Student: Which surface of the target does this nanobody cover?

Tutor: It covers a patch of strands and neighbouring loops on a bacterial DUF3237 domain-containing protein. Every structure and shift in binding discussed here is a computed prediction, not an observation.

Student: The target sequence is: MALGELINEETGTITGVRVLPATAEGANYEVCLRAEGSLRGSNYVTNWTYTQVERKDGTIYGHGDGVCKTECGQTLYLKGAGAAKAVTEDGVVYYKVINHWYTESEKFADLNGAAMAGDYDVNADGTTIAKMWILE

The starting binder is: QVQLVESGGGLVRPGGSLRLSCAASGSNIALYAMGWYRQAPGKQRELVARIVDESNINYADSVKGRFTISRDNAKNAVYLQMNSLKPEDTAVYYCNAERLFGRRGDYWGQGTQVTVSS

Predicted starting complex, target first:
Amino acid sequence: MALGELINEETGTITGVRVLPATAEGANYEVCLRAEGSLRGSNYVTNWTYTQVERKDGTIYGHGDGVCKTECGQTLYLKGAGAAKAVTEDGVVYYKVINHWYTESEKFADLNGAAMAGDYDVNADGTTIAKMWILE
Amino acid sequence: QVQLVESGGGLVRPGGSLRLSCAASGSNIALYAMGWYRQAPGKQRELVARIVDESNINYADSVKGRFTISRDNAKNAVYLQMNSLKPEDTAVYYCNAERLFGRRGDYWGQGTQVTVSS
Repeated sequence: MALGELINEETGTITGVRVLPATAEGANYEVCLRAEGSLRGSNYVTNWTYTQVERKDGTIYGHGDGVCKTECGQTLYLKGAGAAKAVTEDGVVYYKVINHWYTESEKFADLNGAAMAGDYDVNADGTTIAKMWILE
Repeated sequence: QVQLVESGGGLVRPGGSLRLSCAASGSNIALYAMGWYRQAPGKQRELVARIVDESNINYADSVKGRFTISRDNAKNAVYLQMNSLKPEDTAVYYCNAERLFGRRGDYWGQGTQVTVSS
């Protein structure tokens, strides 16, 4: 298994955080993200809601769902999960993530069943950067 | 680093209302639990209200039912609606931002004076 083509790049902003009941592993949050990016030349906006668990050892696990709307009028659904080491001294969380798309769009239907791996960085000020590659 | 600036304080008669605002800059308040604290002369600063989200709001007993905290993450602002004001509410009111996750941080505004007198 290898990284294939870089399929999308995006930047975003955390728009909300809710405190959820703690888990056995640690503190539990629901995080909302609005991100903008490009998919095969089409600009898009994606809205994610994901759960983030911060463990006592500082490691982080998150998973959630997103809805992507492209400027060309297509909708794609995302499921994703990721893990990170403890937040850096500069306040950055470096997630490694796996995402999967589903769409009824004929234009993007080849993405159905594809797996993607990538980086999702959460900066101290709440801005985010993500890059995703198709797994081959 | 978050900068917080309070406004909306003033002089009001007992039973009156005021709305305090806290404008934030330098960071996104979505990452923070936001709060209002107050300090009367010669007393320690005390919590008035704290909000994480609409399902996680805490009030001091002395203000429950009279004060309402709210937040608008899109405007990067927090508000305190103060109704049925009493002379005991006279204080300097401070906005506070406490980091929810990641790097710890606790930030304070310079305060706004609220005076309730006959």

Numbering runs sequentially along each chain, with no antibody scheme. Were the binder to carry p.Leu31Ile, how would it fare against the template, the best design so far?

Tutor: Likely worse, so the template stays. In CDR1, Leu31 rests against the target's Ile14, Asp125 and Gly126. Isoleucine, which branches nearer the backbone, misses Asp125. The binder's Ser27 picks up that contact, while its Arg103 leaves target Gly91. These shifts offer no clear cause.

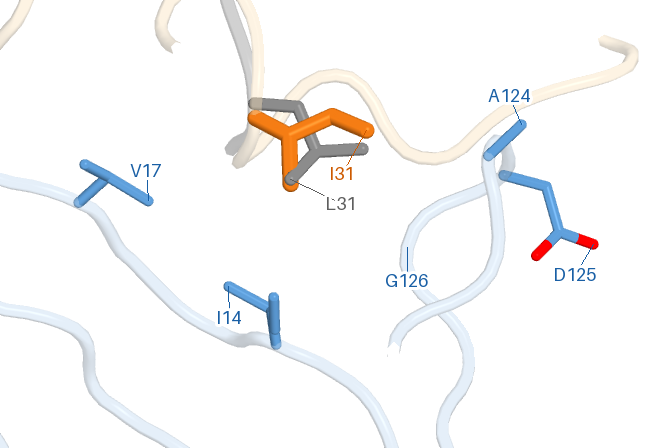
The change p.Leu31Ile near target Ile14, Asp125 and Gly126, with the old side chain gray, the new one orange and target residues blue. Only one of the repeated predictions is pictured each time, with dashes for its possible hydrogen bonds; the text goes by what most predictions agree on, which may be fewer bonds.

Student: Is p.Asn56Trp a gain or a loss?

Tutor: A predicted loss, and it is dropped. Asn56 in CDR2 only grazes target Val19. Tryptophan finds no lasting contact, and binder Arg103 loses target Gly91. The large ring apparently has nothing to settle against.

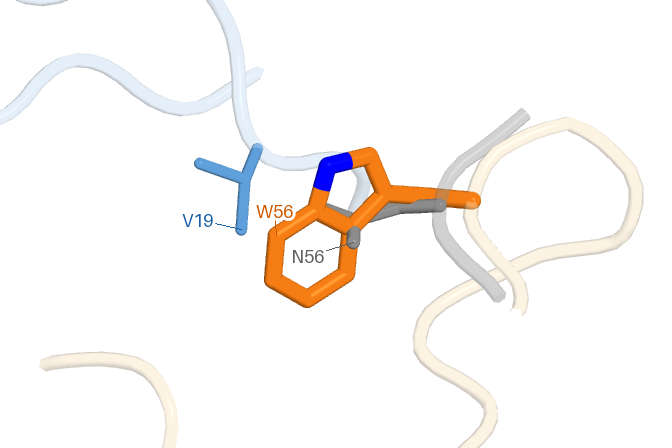
The change p.Asn56Trp beside target Val19.

Student: Briefly: p.Ala30Gln, p.Leu100Val and p.Gly102Phe, and binding?

Tutor: Predicted to impair it severely, so none is kept. In the template, CDR1's Ala30 lies against target Ile14 and Thr15. In CDR3, Leu100 contacts target Val17 and hydrogen-bonds through its backbone to target Tyr29, while Gly102 brushes target Glu54 and Val87. The variant cannot be placed reliably, so crowding at 30 or 102 and lost reach at 100 remain guesses.

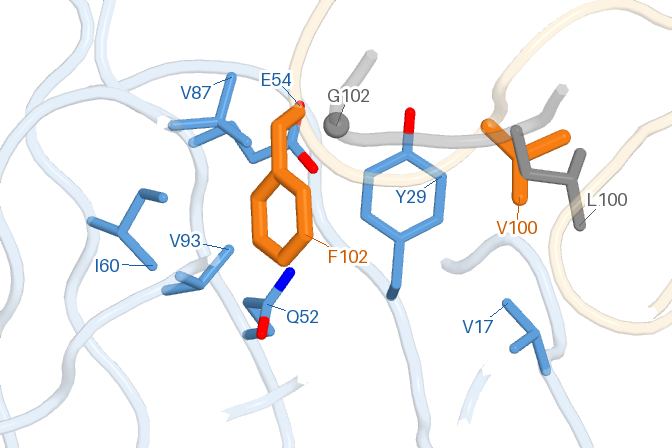
The changes p.Gly102Phe and p.Leu100Val among target Val17, Tyr29, Glu54 and Val87.

Student: How would a variant with p.Arg99Gly and p.Gly102Asn fare?

Tutor: Likely worse than the template, which stands. Asn102 makes a backbone hydrogen bond to target Glu54. However, glycine gives up Arg99's hydrogen bond to the backbone of target Ala124, and binder Arg103 loses target Gly91. Removing that tether may loosen CDR3, though the two changes cannot be separated.

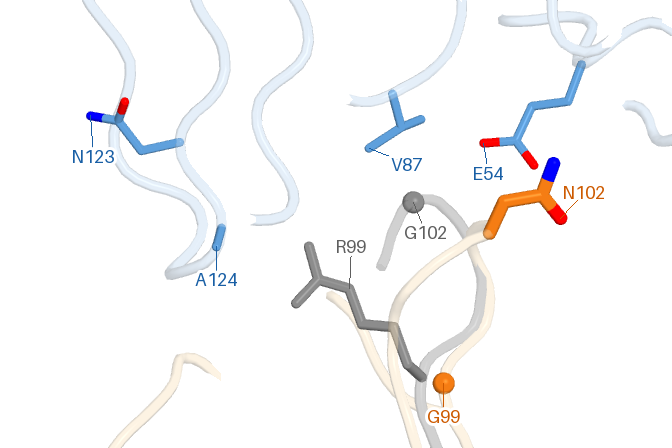
The changes p.Gly102Asn and p.Arg99Gly near target Glu54, Val87 and Ala124.

Student: Do p.Leu31Asp, p.Phe101Ser and p.Gly102Asp amount to a gain or a loss?

Tutor: Seemingly a large loss, and all are discarded. No dependable bound arrangement emerges. The template's Leu31 covers target Ile14, its Phe101 meets target Val17, Tyr29 and Gln52, and its Gly102 lies near target Glu54. Polar replacements plausibly forfeit hydrophobic packing, and the new acids could repel target Asp125 and Glu54.

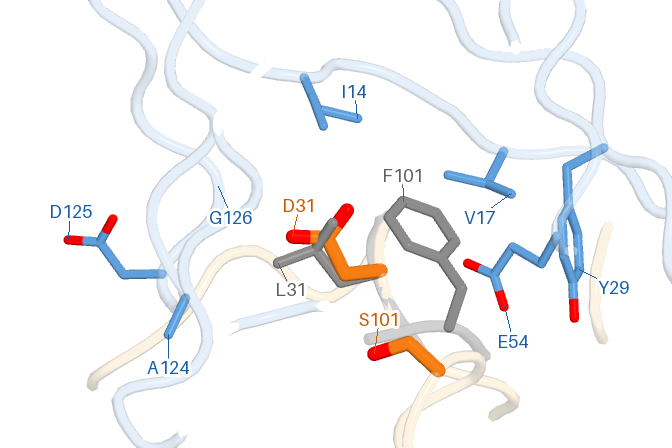
The changes p.Leu31Asp and p.Phe101Ser, laid onto the template's pose, near target Ile14, Val17, Tyr29 and Asp125.

Student: Briefly: p.Asn28Thr and binding?

Tutor: Predicted to improve it, and this variant becomes the template. Asn28 in CDR1 hydrogen-bonds to the backbone of target Ile14. Thr28 instead pairs backbone to backbone with target Asp125, which binder Leu31 stops touching. Since the new bond uses no side-chain atoms, threonine may help by changing how the loop sits.

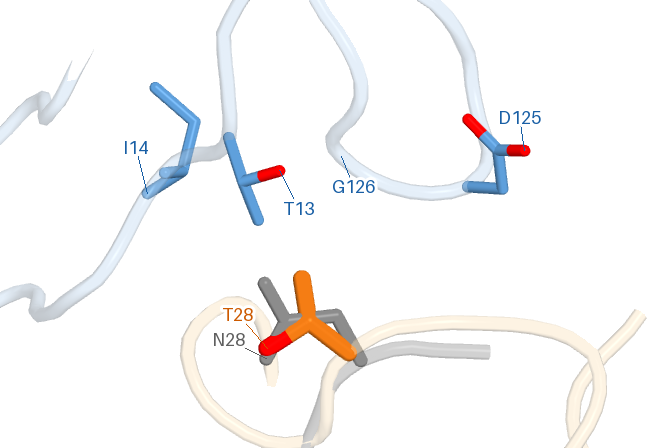
The change p.Asn28Thr among target Thr13, Ile14, Asp125 and Gly126.

Student: Were the binder to carry p.Ser27Thr, how would it fare?

Tutor: Likely on par with the template, so serine stays. Ser27 in CDR1 leans on target Asp125 and hydrogen-bonds to its backbone, whereas threonine merely skims target Ala124 and Asp125. The contacts do not explain why losing that bond costs so little.

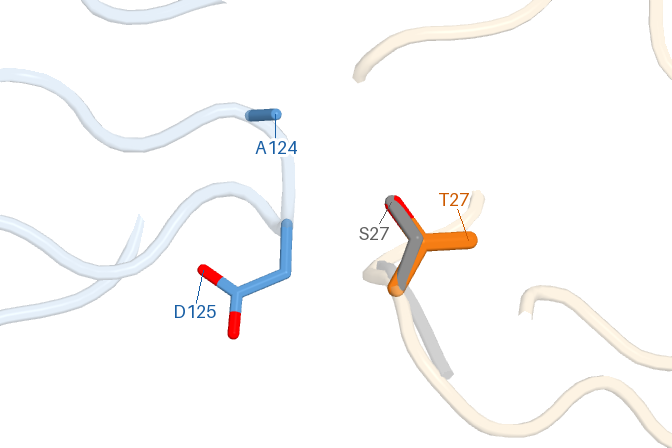
The change p.Ser27Thr beside target Ala124 and Asp125.

Student: Is p.Asp53Ser with p.Ser55Asp a gain or a loss?

Tutor: A predicted gain, and both enter the template. The pair moves a negative charge along CDR2. Beforehand, Asp53 rests against target Arg18 and Ser55 has no stable partner. Afterwards, Ser53 only brushes target Val17 and Arg18, while Asp55 forms a salt bridge with that arginine. The acid seems better placed at 55, although neither change is tested alone.

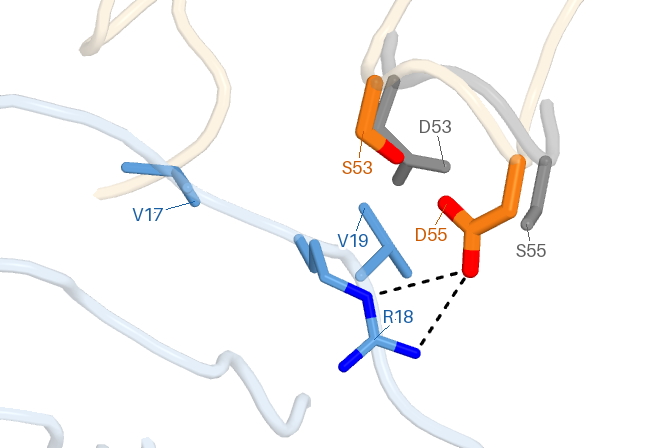
The changes p.Asp53Ser and p.Ser55Asp near target Val17, Arg18 and Val19.

Student: What do p.Ser53Asp, p.Asn58Asp and p.Phe101Leu do to binding?

Tutor: They are expected to impair it greatly and are left behind. Asp53 regains its contact with target Arg18, while position 58 stays unengaged. Phe101 in this template spans target Val17, Tyr29, Val31, Gln52 and Glu54, but leucine retains only Val17 and Tyr29. Binder Thr28 also loses target Gly126. Thinner packing, clustered negative charge in CDR2, or both could be responsible.

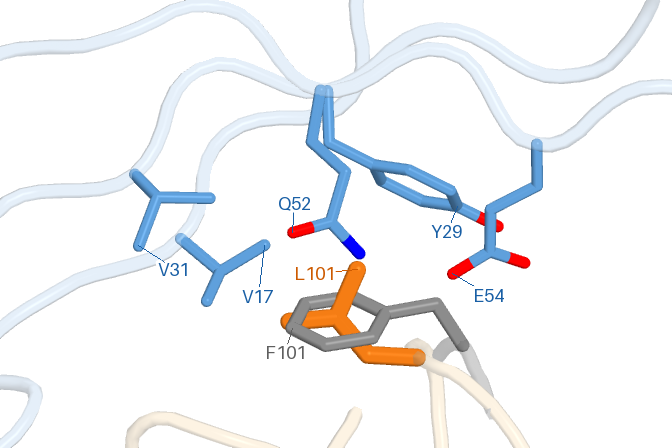
The change p.Phe101Leu among target Val17, Tyr29, Val31, Gln52 and Glu54.

Student: How would the binder fare with p.Arg99Tyr, p.Leu100Asp and p.Arg103Tyr?

Tutor: Likely far worse, so the template holds. Its Arg99 and Arg103 hydrogen-bond to the target backbone at Ala124 and Glu89 respectively, and its Leu100 covers target Val17. The variant has no trustworthy placement. A charge beside that valine could be costly, as could replacing the arginines.

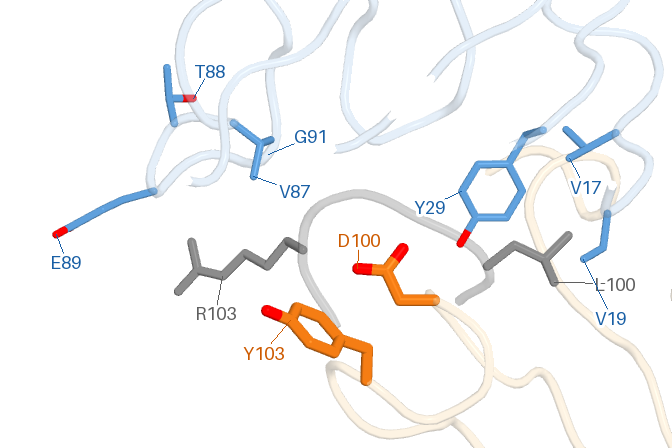
The changes p.Arg103Tyr and p.Leu100Asp, laid onto the template's pose, near target Val17, Tyr29, Glu89 and Gly91.

Student: Are p.Leu31Val, p.Phe101Ile and p.Arg103Pro together a gain or a loss?

Tutor: Seemingly a gain, and all three join the template. Val31 keeps target Ile14 but releases Gly126. Ile101 holds target Val17, Tyr29 and Val31 while giving up polar Gln52 and Glu54, and binder Gly102 loses its backbone bond to that glutamate. Pro103 keeps target Gly91 and trades Glu89 for Val87 and Ala124. Proline may stiffen CDR3 while adding nonpolar contact, but the credit belongs to the set.

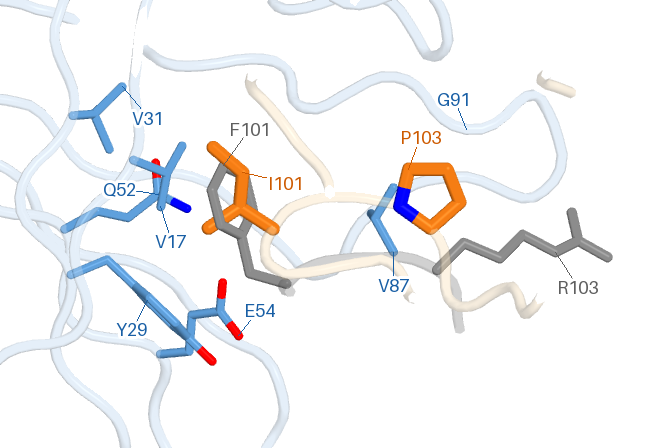
The changes p.Phe101Ile and p.Arg103Pro among target Val17, Tyr29, Val31, Val87 and Gly91.

Student: Briefly: p.Ile101Arg and binding?

Tutor: Predicted to impair it badly, so isoleucine remains. Ile101 nestles against target Val17, Tyr29 and Val31, whereas the arginine variant yields no convincing complex. A long, charged side chain probably suits this hydrophobic patch poorly.

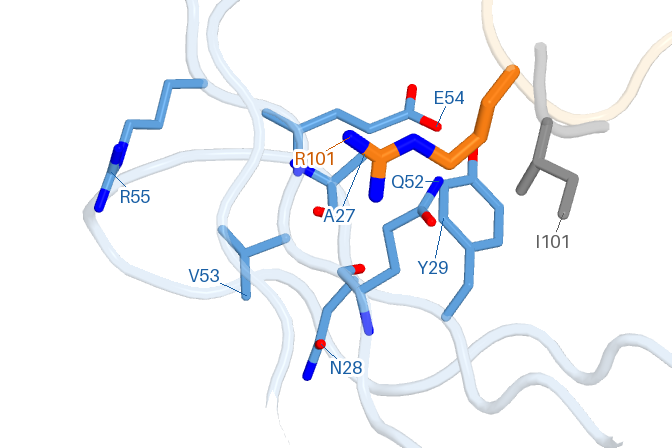
The change p.Ile101Arg, laid onto the template's pose, near target Tyr29, Gln52 and Glu54.

Student: Were the binder to carry p.Thr28Ile, how would it fare?

Tutor: Likely far worse, so threonine stays. Both residues make the backbone bond to target Asp125 and touch Gly126. Isoleucine, though, leaves target Thr13 to lean on Asp125, and binder Pro103 loses target Ala124. Threonine's smaller size or hydroxyl may matter, but these modest shifts hardly explain so large a drop.

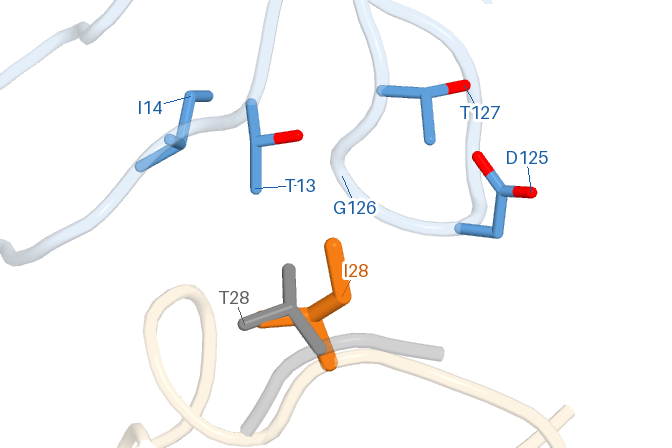
The change p.Thr28Ile near target Thr13, Asp125 and Gly126.

Student: Is p.Gly26Arg with p.Val31Glu a gain or a loss?

Tutor: A heavy predicted loss, and neither is kept. The template's Gly26 grazes target Asp125, and its Val31 sits on target Ile14. The variant's position is uncertain. Glutamate would bring charge to a nonpolar contact near an acid, a plausible penalty, though the arginine may contribute too.

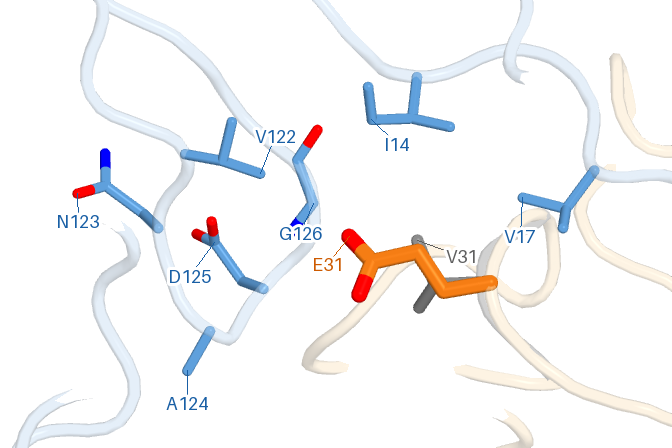
The change p.Val31Glu, laid onto the template's pose, near target Ile14, Val17 and Asp125.

Student: What do p.Arg99Gly, p.Leu100Val and p.Ile101Val do to binding?

Tutor: They are predicted to impair it sharply, leaving the template as it is. All three shorten CDR3 side chains, where Arg99 bonds to target Ala124, and Leu100 and Ile101 together cover target Val17, Tyr29 and Val31. Lost reach is a reasonable inference, but there is no reliable complex to confirm it.

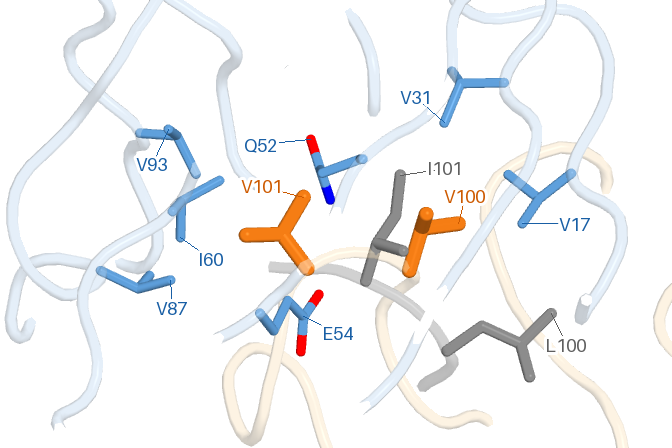
The changes p.Ile101Val and p.Leu100Val near target Val17, Val31 and Gln52.

Student: How would a variant with p.Ser53Leu and p.Asn56Leu fare?

Tutor: Likely far worse, and both are dropped. The template's Ser53 lightly touches target Val17 and Arg18, and its Asn56 skims target Val19. The variant finds no assured placement. Leucines might crowd this edge or disturb the nearby salt bridge, but such faint contacts leave the cause open.

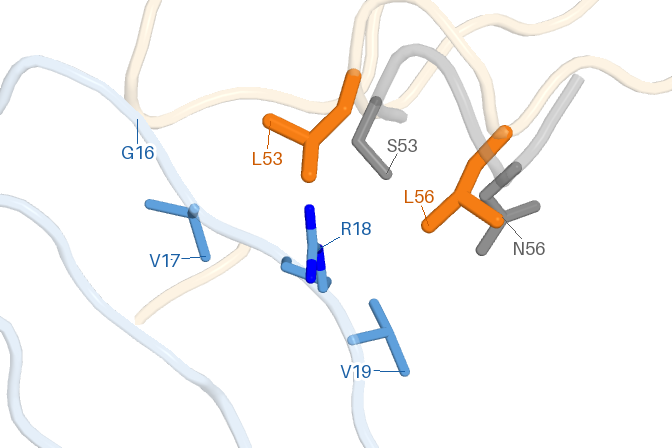
The changes p.Ser53Leu and p.Asn56Leu beside target Val17, Arg18 and Val19.

Student: Which design comes out best overall?

Tutor: The one carrying p.Asn28Thr, p.Leu31Val, p.Asp53Ser, p.Ser55Asp, p.Phe101Ile and p.Arg103Pro. It is predicted to bind far better than the starting binder, with a confidently modelled interface.

Its sequence is: QVQLVESGGGLVRPGGSLRLSCAASGSTIAVYAMGWYRQAPGKQRELVARIVSEDNINYADSVKGRFTISRDNAKNAVYLQMNSLKPEDTAVYYCNAERLIGPRGDYWGQGTQVTVSS

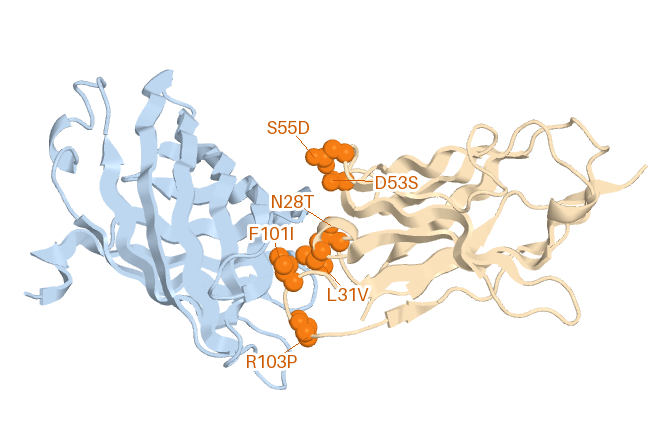
The whole final complex, with the target pale blue, the binder pale orange and side chains that differ from the start as orange spheres.

Student: What does this target want from a binder?

Tutor: The predictions favor a hydrophobic CDR3 tip, with Leu100 and Ile101 over the target's Val17, Tyr29 and Val31 patch, and Pro103 against target Val87, Gly91 and Ala124. Beside them, Arg99 bonds to the target backbone.

In CDR1, they favor small polar Ser27 and Thr28 along the backbone of target Asp125, and compact nonpolar Ala30 and Val31 on target Ile14. In CDR2, they favor serine at 53 together with an acid at 55 facing target Arg18. The binder's framework Asn73, never varied, bonds to the backbone of target Thr15.

Single changes argue against arginine at binder position 101, isoleucine at 28 or 31, and tryptophan at 56. Combined changes suggest, less firmly, avoiding acids at 31 or 100, leucines at 53 and 56, and shortening the side chains at 99 through 101 together.